Designing a minibinder against ribosome-binding factor A

The binder covers a patch of ribosome-binding factor A, from Bacteria division WOR-3, where a helix leads through a loop into a β-sheet. This surface offers hydrophobic side chains, threonines and backbone groups available for hydrogen bonding. All structures and binding changes described here are computed, not measured.

Target sequence: MQYRERRVADAIRDIVADIILTKIADPGVGFVTVTRCSLSRDLRNATIYFSAMGDEEERQRSLAHLEHARGFIRHQLGLRLKMKFLPDIHFELDEILAQEQRIGKLLDELNPKPETEPQPGNEENN

Starting binder, 64 residues: SNEEELERYKREFERMAEELGSKEFERRLKAIYEEARRVLEDPEEWRRFRILSRKAFSDFILSQ

Computed backbone of the complex, before any changes:
């Protein structure tokens, strides 16, 4: 991938990540993290890779909800990204992160015992 | 400030991740989120919490 295409893909990644965090209130999206973006060679399709918290069913639910919001996300992207052609947006679960299990393995191997105050109402939520 | 609060949330996620297994961490985070949605009756306070907590979680994940 040429550096121009990489630069555009990185911009799309960052803008879409911000749109998901700030403009999408749908609770069905869950906790997702945009990790990378890949542009097709014809520049007509951008694939947004993301990790999602939860088991496989929950991860597929996050994917379905992001796909449902795809048109809105693409519209918001178009307001910020000045391109001759605005690519179509596709979402995929990031298999690299899931494969290394960066979230799951890290959380499992670091854990000795629950100790925190996880609730924002009755327990500390910093 | 939002930046101070963001960093505080990130440190809490790091602490939770060190002390809990992945399934317990996920259950706790979901419970915190649902409790916050119920307790924060002001829509602007809820929006601020939602945005900051999700951003802090994403920053934590990317930093690992």
């Amino acid at each position: 991938m040429q550096y121009r295409e990489r630069r555009v893909a990185d911009a799309i990644r960052d803008i879409v990540a911000d749109i998901i965090l700030t403009k999408i209130a749908d609770p069905g999206v869950g906790f997702v993290t945009v990790t990378r973006c890949s542009l097709s060679r014809d520049l007509r399709n951008a694939t947004i890779y993301f990790s999602a918290m939860g088991d496989e069913e929950e991860r597929q639910r996050s994917l379905a909800h992001l796909e449902h919001a795809r048109g809105f996300i693409r519209h918001q992207l178009g307001l910020r990204l000045k391109m001759k052609f605005l690519p179509d947006i596709h979402f995929e679960l990031d298999e690299i992160l899931a494969q290394e299990q960066r979230i799951g393995k890290l959380l499992d191997e670091l854990n000795p015992k629950p100790e925190t105050e996880p609730q924002p109402g009755n327990e500390e939520n910093n | 400030s939002n930046e101070e609060e963001l960093e505080r949330y990130k440190r809490e996620f790091e602490r939770m991740a060190e002390e809990l297994g992945s399934k317990e961490f996920e259950r706790r985070l979901k419970a915190i989120y649902e409790e916050a949605r119920r307790v924060l009756e002001d829509p602007e306070e809820w929006r601020r919490f939602r945005i900051l907590s999700r951003k802090a979680f994403s920053d934590f994940i990317l930093s690992q």

Initially, the binder's second and third helices lie against target Leu21, Phe31, Thr33 and Met53, while other contacts reach the target's C-terminal region. Each round mutates the template, meaning the best design so far, and is compared with it. Residues belong to the binder unless identified as the target's.

Round 1 tries Gly21Lys and Arg54Leu, which produce much weaker predicted binding. Gly21 sits in a loop grazing the target's C-terminal region, and Arg54, in the third helix, rests on target Phe31. The variant cannot be placed reliably, so the cause could be lost loop flexibility, altered packing at 54, or both.

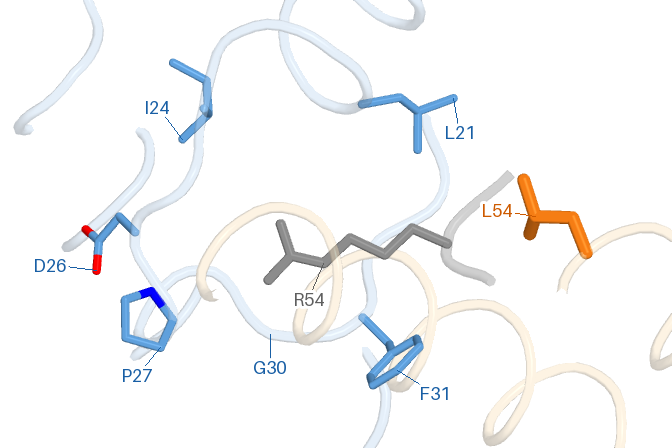
Arg54Leu overlaid on the template's pose near target Leu21 and Phe31, with the old side chain gray, the new one orange and target residues blue. Only one of the repeated predictions is pictured each time, with dashes for its possible hydrogen bonds; the text follows the consensus of the predictions, so the two can differ.

In round 2, with Glu19Tyr and Ile32Phe present, modelled binding appears greatly diminished. Glu19, in the first helix, skims the target's tail, and Ile32, in the second, meets target Pro118 and Gln119. The aromatic rings may be hard to accommodate, but no dependable pose emerges to show it.

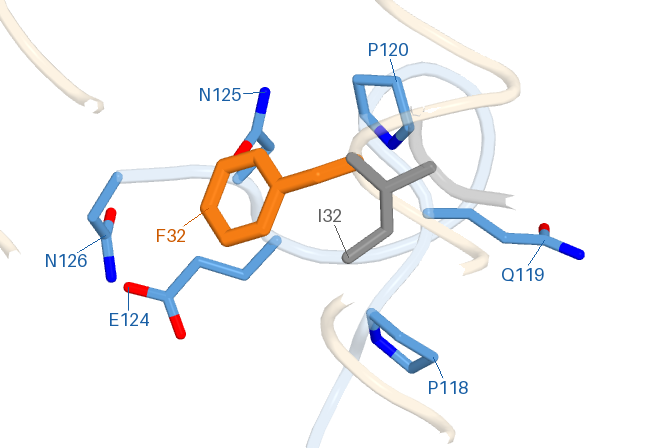
Ile32Phe overlaid on the template's pose near target Pro118, Gln119 and Pro120.

The Glu19Ala and Arg54Asn variant of round 3 is predicted to bind far less tightly than the template. Ala19 loses its light touch on the tail. As the binder shifts, Asn54 keeps target Phe31, adds target Leu21 and hydrogen-bonds to the backbone of target Val32. However, Leu29 leaves target Met53 and Ile51 leaves target Thr22, so local gains may come at a cost elsewhere.

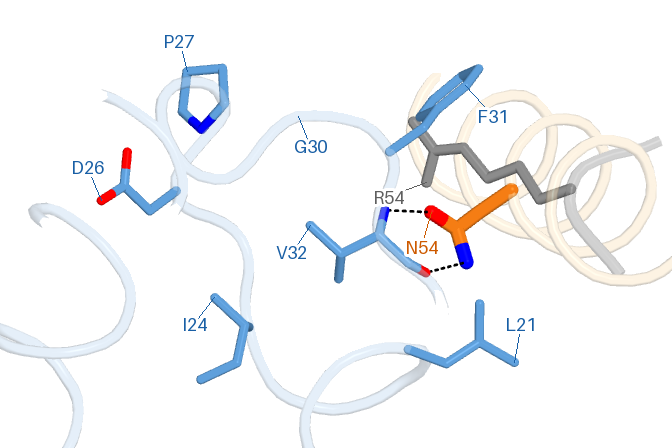
Arg54Asn with target Leu21, Phe31 and Val32.

The predicted effect of Glu18Lys and Leu29Glu, in round 4, is that binding gets much weaker. Glu18 only brushes target Pro112, whereas Leu29, in the second helix, lies against target Phe31 and Met53. Putting a carboxylate on that greasy surface is a plausible problem, although the variant's placement is uncertain.

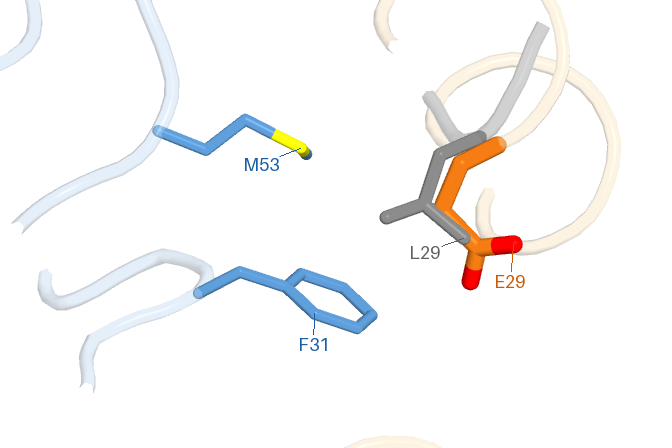
Leu29Glu with target Phe31 and Met53.

What Leu40Ser and Pro43Glu produce in round 5 is weaker predicted binding. Neither position holds a contact with the target before or after, yet the binder moves and Lys55 leaves target Leu21. Leu40 is in a loop and Pro43 is early in the third helix, so the effect may pass through helix positioning.

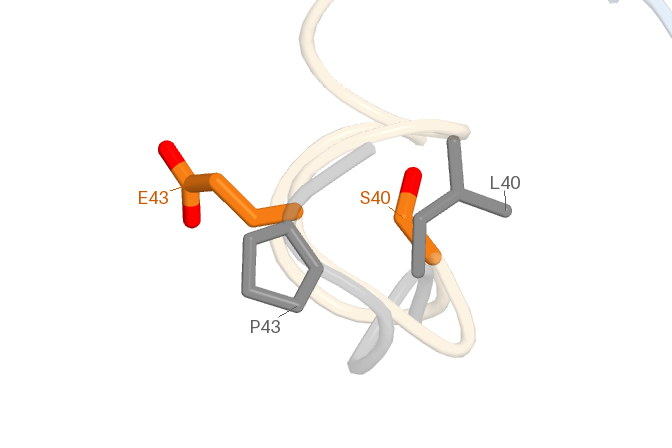
Leu40Ser and Pro43Glu, with no target residue near enough to draw.

With Glu18Ala and Ile61Leu in round 6, computed binding appears sharply diminished. Position 18 stays peripheral. Ile61, late in the third helix, rests on target Thr33, but Leu61 meets target Ile103 in a shifted pose. Isoleucine's branching may suit the sheet better, even though the two side chains are the same size.

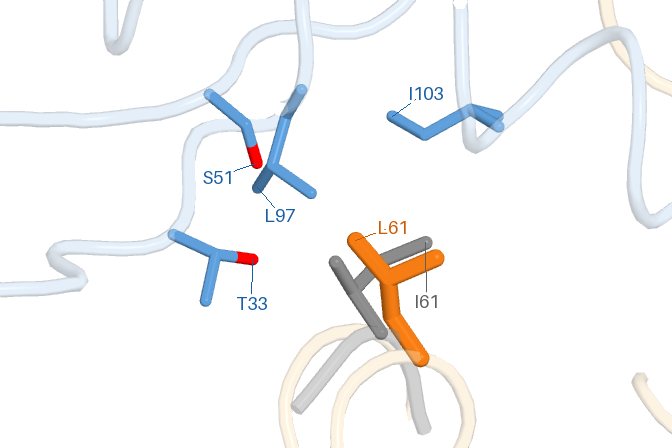
Ile61Leu with target Thr33, Ser51, Leu97 and Ile103.

Round 7's Arg8Ala and Ser22Arg variant is predicted to bind more tightly, and it becomes the template. Position 8 stays off the interface. Ser22, in the second helix, contacts target Gly104 and Leu107 and hydrogen-bonds to target Asp108, while Arg22 merely grazes target Gln101. In the new pose, Ser53 meets target Phe31, Arg54 bonds to the backbone of target Asp26, and Leu29 leaves target Met53. Ser58 trades its hydrogen bonds to target Val32 and Thr33 for contact with target Leu21. The gain may come from this resettling, and neither mutation can be credited alone.

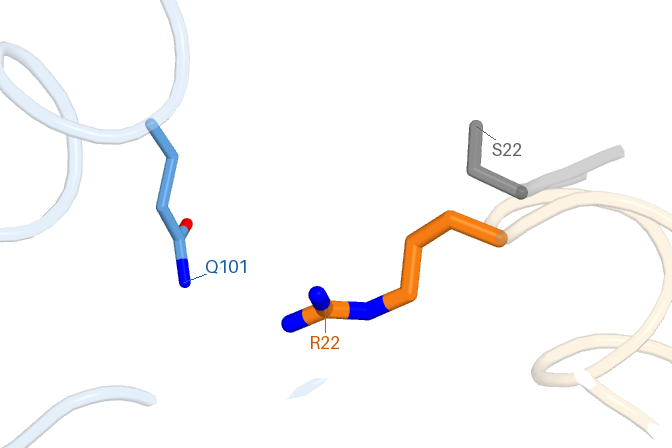
Ser22Arg near target Gln101, with the earlier binder overlaid on the new pose.

In round 8, Arg37Leu and Ser53Ile are expected to leave binding about the same, and neither is kept. Position 37, in the second helix, gives up target Pro27, while Ile53, in the third, meets target Phe31 as serine does. The added hydrophobic bulk brings no evident net benefit.

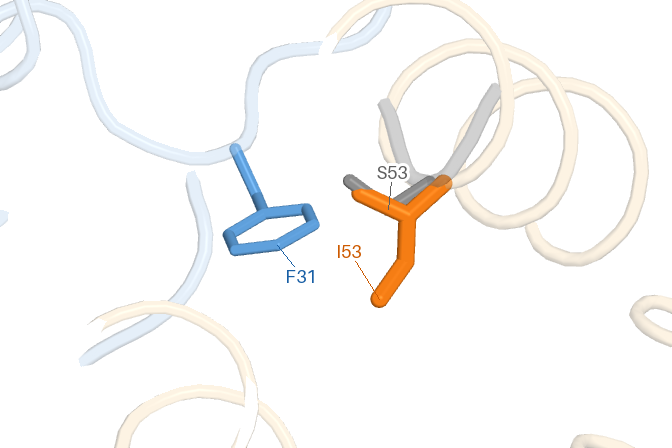
Ser53Ile with target Phe31.

Round 9 brings Glu12Ile and Ser58Ala, which produce weaker predicted binding. Position 12, in the first helix, has no lasting target contact either way. Ser58, in the third, touches target Leu21 and Thr33, and alanine retains only the latter. Removing the hydroxyl may loosen a close fit.

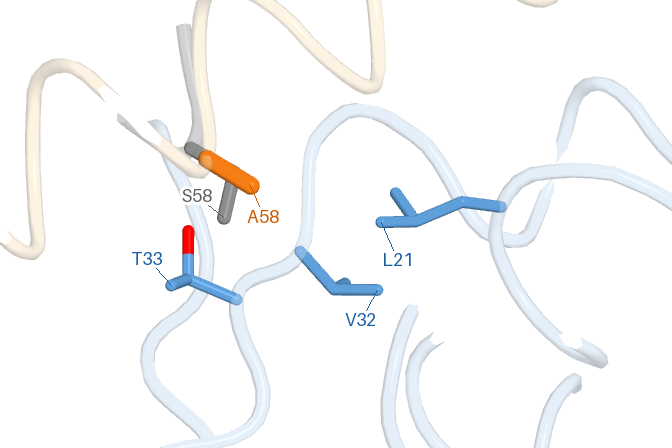
Ser58Ala with target Leu21, Val32 and Thr33.

With Glu12Ile and Ile51Leu in round 10, modelled binding appears greatly diminished. Ile51, in the third helix, contacts target Thr22, and leucine adds target Leu21. The binder shifts, and Ser58 loses target Leu21 while recovering its hydrogen bonds. Since round 9 shares Glu12Ile, the larger drop casts suspicion on Ile51Leu, though the contacts do not explain it.

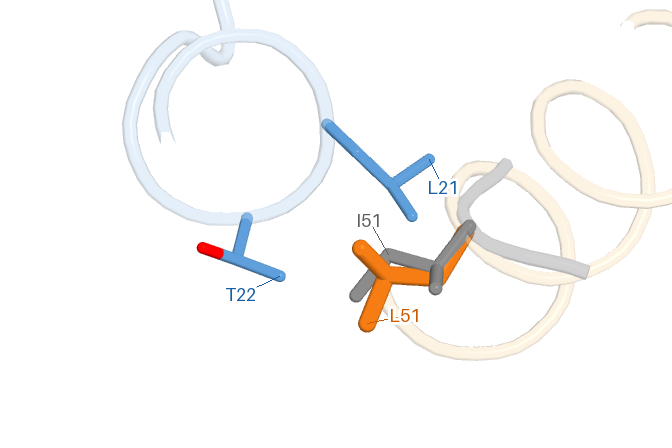
Ile51Leu with target Leu21 and Thr22.

The Glu18Val and Lys55Arg variant of round 11 is predicted to bind about as tightly as the template, which stays. Val18 loses a faint contact with target Thr116. Arg55 lies on target Leu21 just as lysine does, presumably because both offer a hydrocarbon stem beneath their charge.

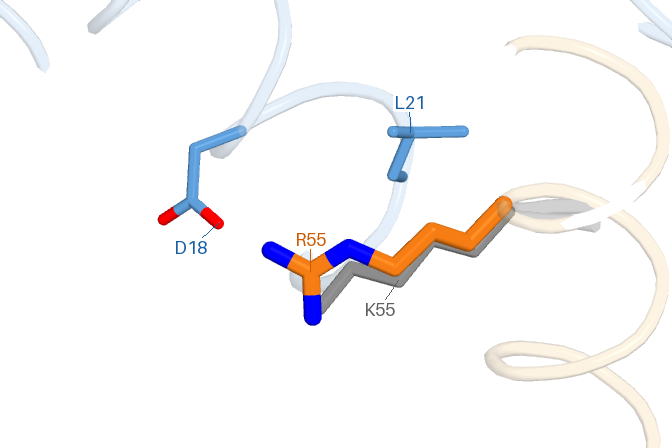
Lys55Arg with target Asp18 and Leu21.

The expected effect of Glu12Ala and Glu26Ala, in round 12, is that binding gets far weaker. Glu12 is off the interface, but Glu26, in the second helix, leans on target Met53. Alanine may be too short to cover that methionine, though there is no trustworthy pose to check.

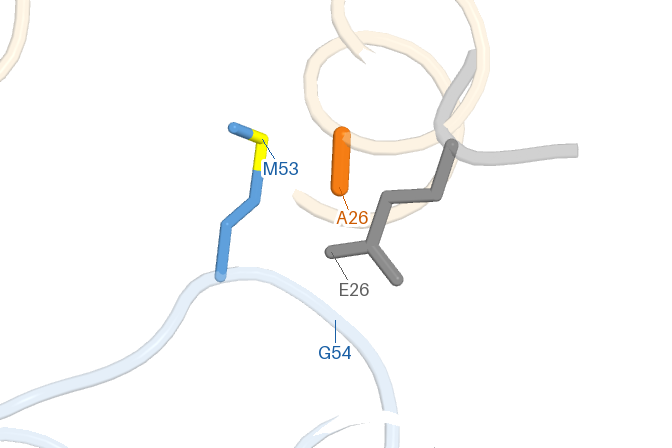
Glu26Ala with target Met53 and Gly54.

What Arg50Val and Ser58Val produce in round 13 is much weaker predicted binding. In the template, Arg50 reaches from the third helix to target Ala25, and Ser58 fits against target Leu21 and Thr33. The variant finds no reliable placement. Valine could lack reach at 50 or crowd 58, and its β-branching generally suits helices poorly.

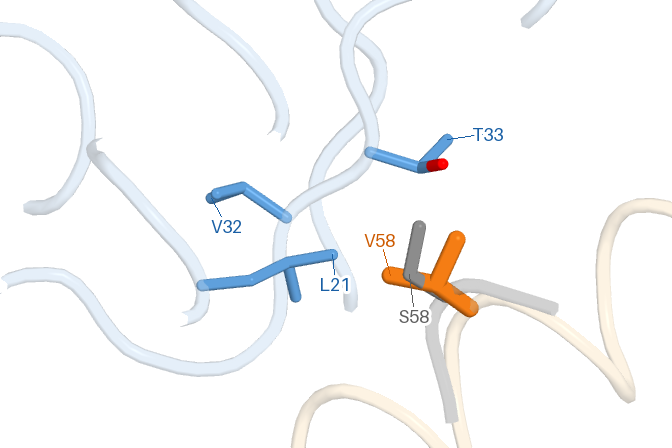
Ser58Val with target Leu21, Val32 and Thr33.

With Tyr33Phe and Phe57Trp in round 14, computed binding appears enhanced, and both enter the template. Phe33, in the second helix, keeps target Phe31 without needing tyrosine's hydroxyl. Trp57, in the third, keeps target Phe31 and Met53, and the adjusted pose returns Leu29 to target Met53. The broader indole ring plausibly covers this hydrophobic patch better, although either mutation may contribute.

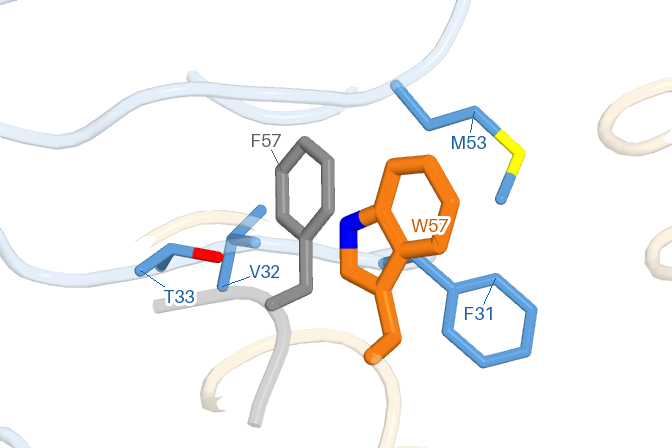
Phe57Trp with target Phe31, Val32, Thr33 and Met53.

Round 15's Ser58Ile and Leu62Glu variant is predicted to bind far less tightly. Ile58 only skims target Leu21 and Thr33, where serine sits closely, and Glu62 loses leucine's contact with target Thr33. Lys30 also leaves target Met53. Added bulk and charge may lift the end of the third helix off the sheet, and new hydrogen bonds to the target's loop do not compensate.

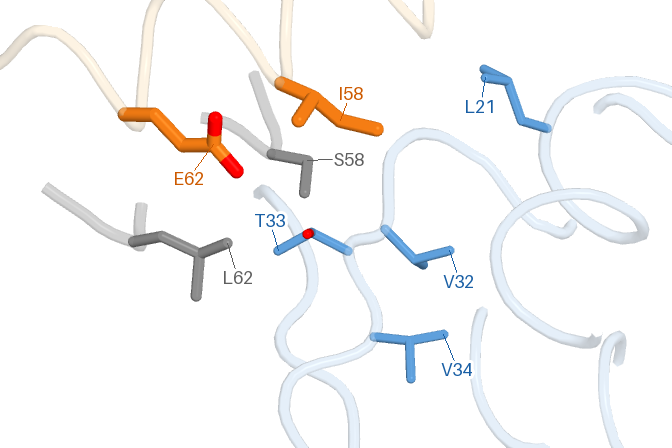
Ser58Ile and Leu62Glu with target Leu21, Val32, Thr33 and Val34.

In round 16, Glu18Leu and Arg54Met are expected to make binding neither stronger nor weaker, so the template stands. Position 18 remains out of contact. Met54 keeps target Phe31 but lacks arginine's hydrogen bonds to the backbone of target Ile24 and Asp26. Among several rearrangements, Arg50 takes over the bond to target Ile24. A positive charge at 54 therefore seems dispensable.

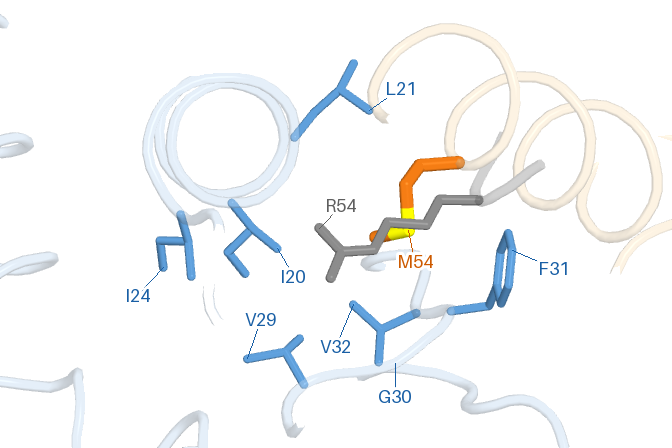
Arg54Met with target Ile24, Gly30 and Phe31.

Round 17 tries Glu18Tyr and Lys55Phe, which produce essentially unaltered predicted binding and are not kept. Tyr18 stays off the target, and Phe55 inherits lysine's contact with target Leu21. Trp57 spreads onto target Val32, Thr33 and Ser51 while Leu29 and Ser58 lose contacts, so gains and losses may cancel.

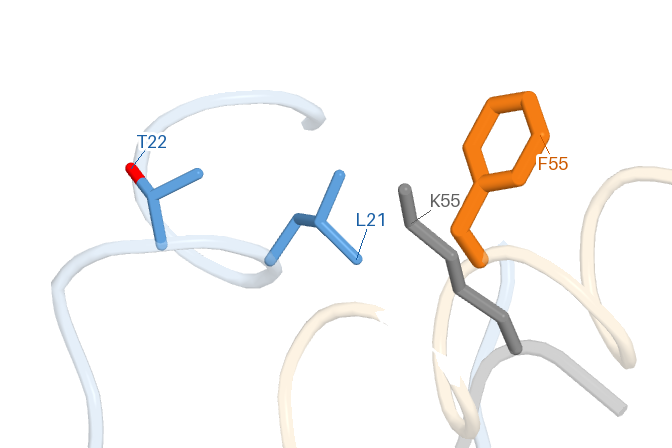
Lys55Phe with target Leu21 and Thr22.

With Glu26Phe and Arg54Phe in round 18, modelled binding appears severely diminished. Rigid rings replace the flexible side chains lying on target Met53 and Phe31, and phenylalanine cannot make arginine's hydrogen bonds to the target's loop. Methionine cannot either, so shape is a likelier problem, though the variant's pose is unresolved.

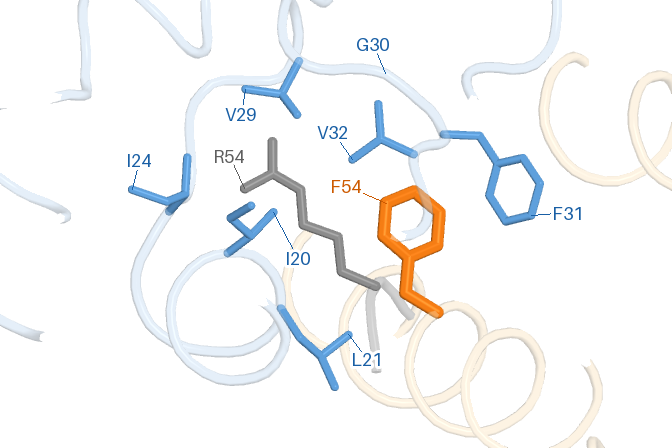
Arg54Phe with target Ile24, Gly30 and Phe31.

The Glu45Tyr and Arg54Lys variant of round 19 is predicted to bind more tightly and becomes the template. Position 45, in the third helix, has no lasting contact before or after. Lys54 keeps target Phe31 and hydrogen-bonds to the target backbone at Gly30 instead of Ile24 and Asp26. Ile51 gains target Leu21 and Trp57 gains target Val32 and Thr33, while Leu29, Arg37 and Ser53 give up contacts. Lysine may let the helix settle better against the sheet, but a role for Tyr45 is not excluded.

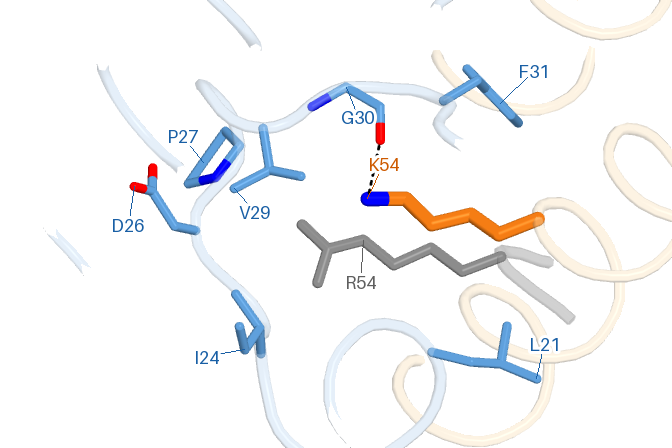
Arg54Lys with target Ile24, Asp26, Gly30 and Phe31.

This is the best design overall. It carries Arg8Ala, Ser22Arg, Tyr33Phe, Glu45Tyr, Arg54Lys and Phe57Trp, has a confidently modelled interface, and is predicted to bind far better than the starting binder.

Final sequence: SNEEELEAYKREFERMAEELGRKEFERRLKAIFEEARRVLEDPEYWRRFRILSKKAWSDFILSQ

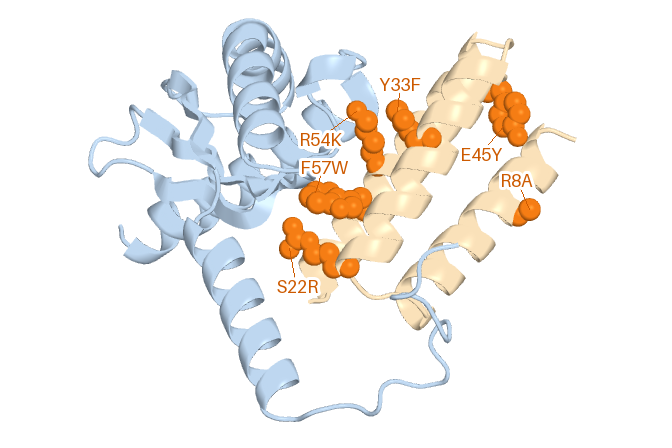
The final complex, with the target pale blue, the binder pale orange and side chains that differ from the start as orange spheres.

Because mutations come in pairs, preferences at single positions remain inferences. The predictions favor a binder that covers target Phe31 and Met53 and the adjoining sheet, and the final interface does without the early C-terminal contacts. A large aromatic, Trp57, sits at the center. Leu29 and Phe33 add hydrophobic cover for target Phe31, the flexible stems of Glu26 and Lys30 cover target Met53, and Lys30 forms a salt bridge with target Glu58.

Along the third helix, the predictions favor a long, flexible side chain at 54, with lysine in the best design, and a small serine at 58 beside target Thr33. They also favor retaining Arg50 by target Ala25, Ile51 by target Leu21 and Thr22, and hydrophobic Ile61 and Leu62 over target Thr33 and Thr35. Position 55 is more forgiving, accepting lysine, arginine or phenylalanine. They argue against negative charge at 29 or 62, alanine or phenylalanine at 26, leucine at 51 or 61, β-branched bulk at 58, and leucine, asparagine or phenylalanine at 54.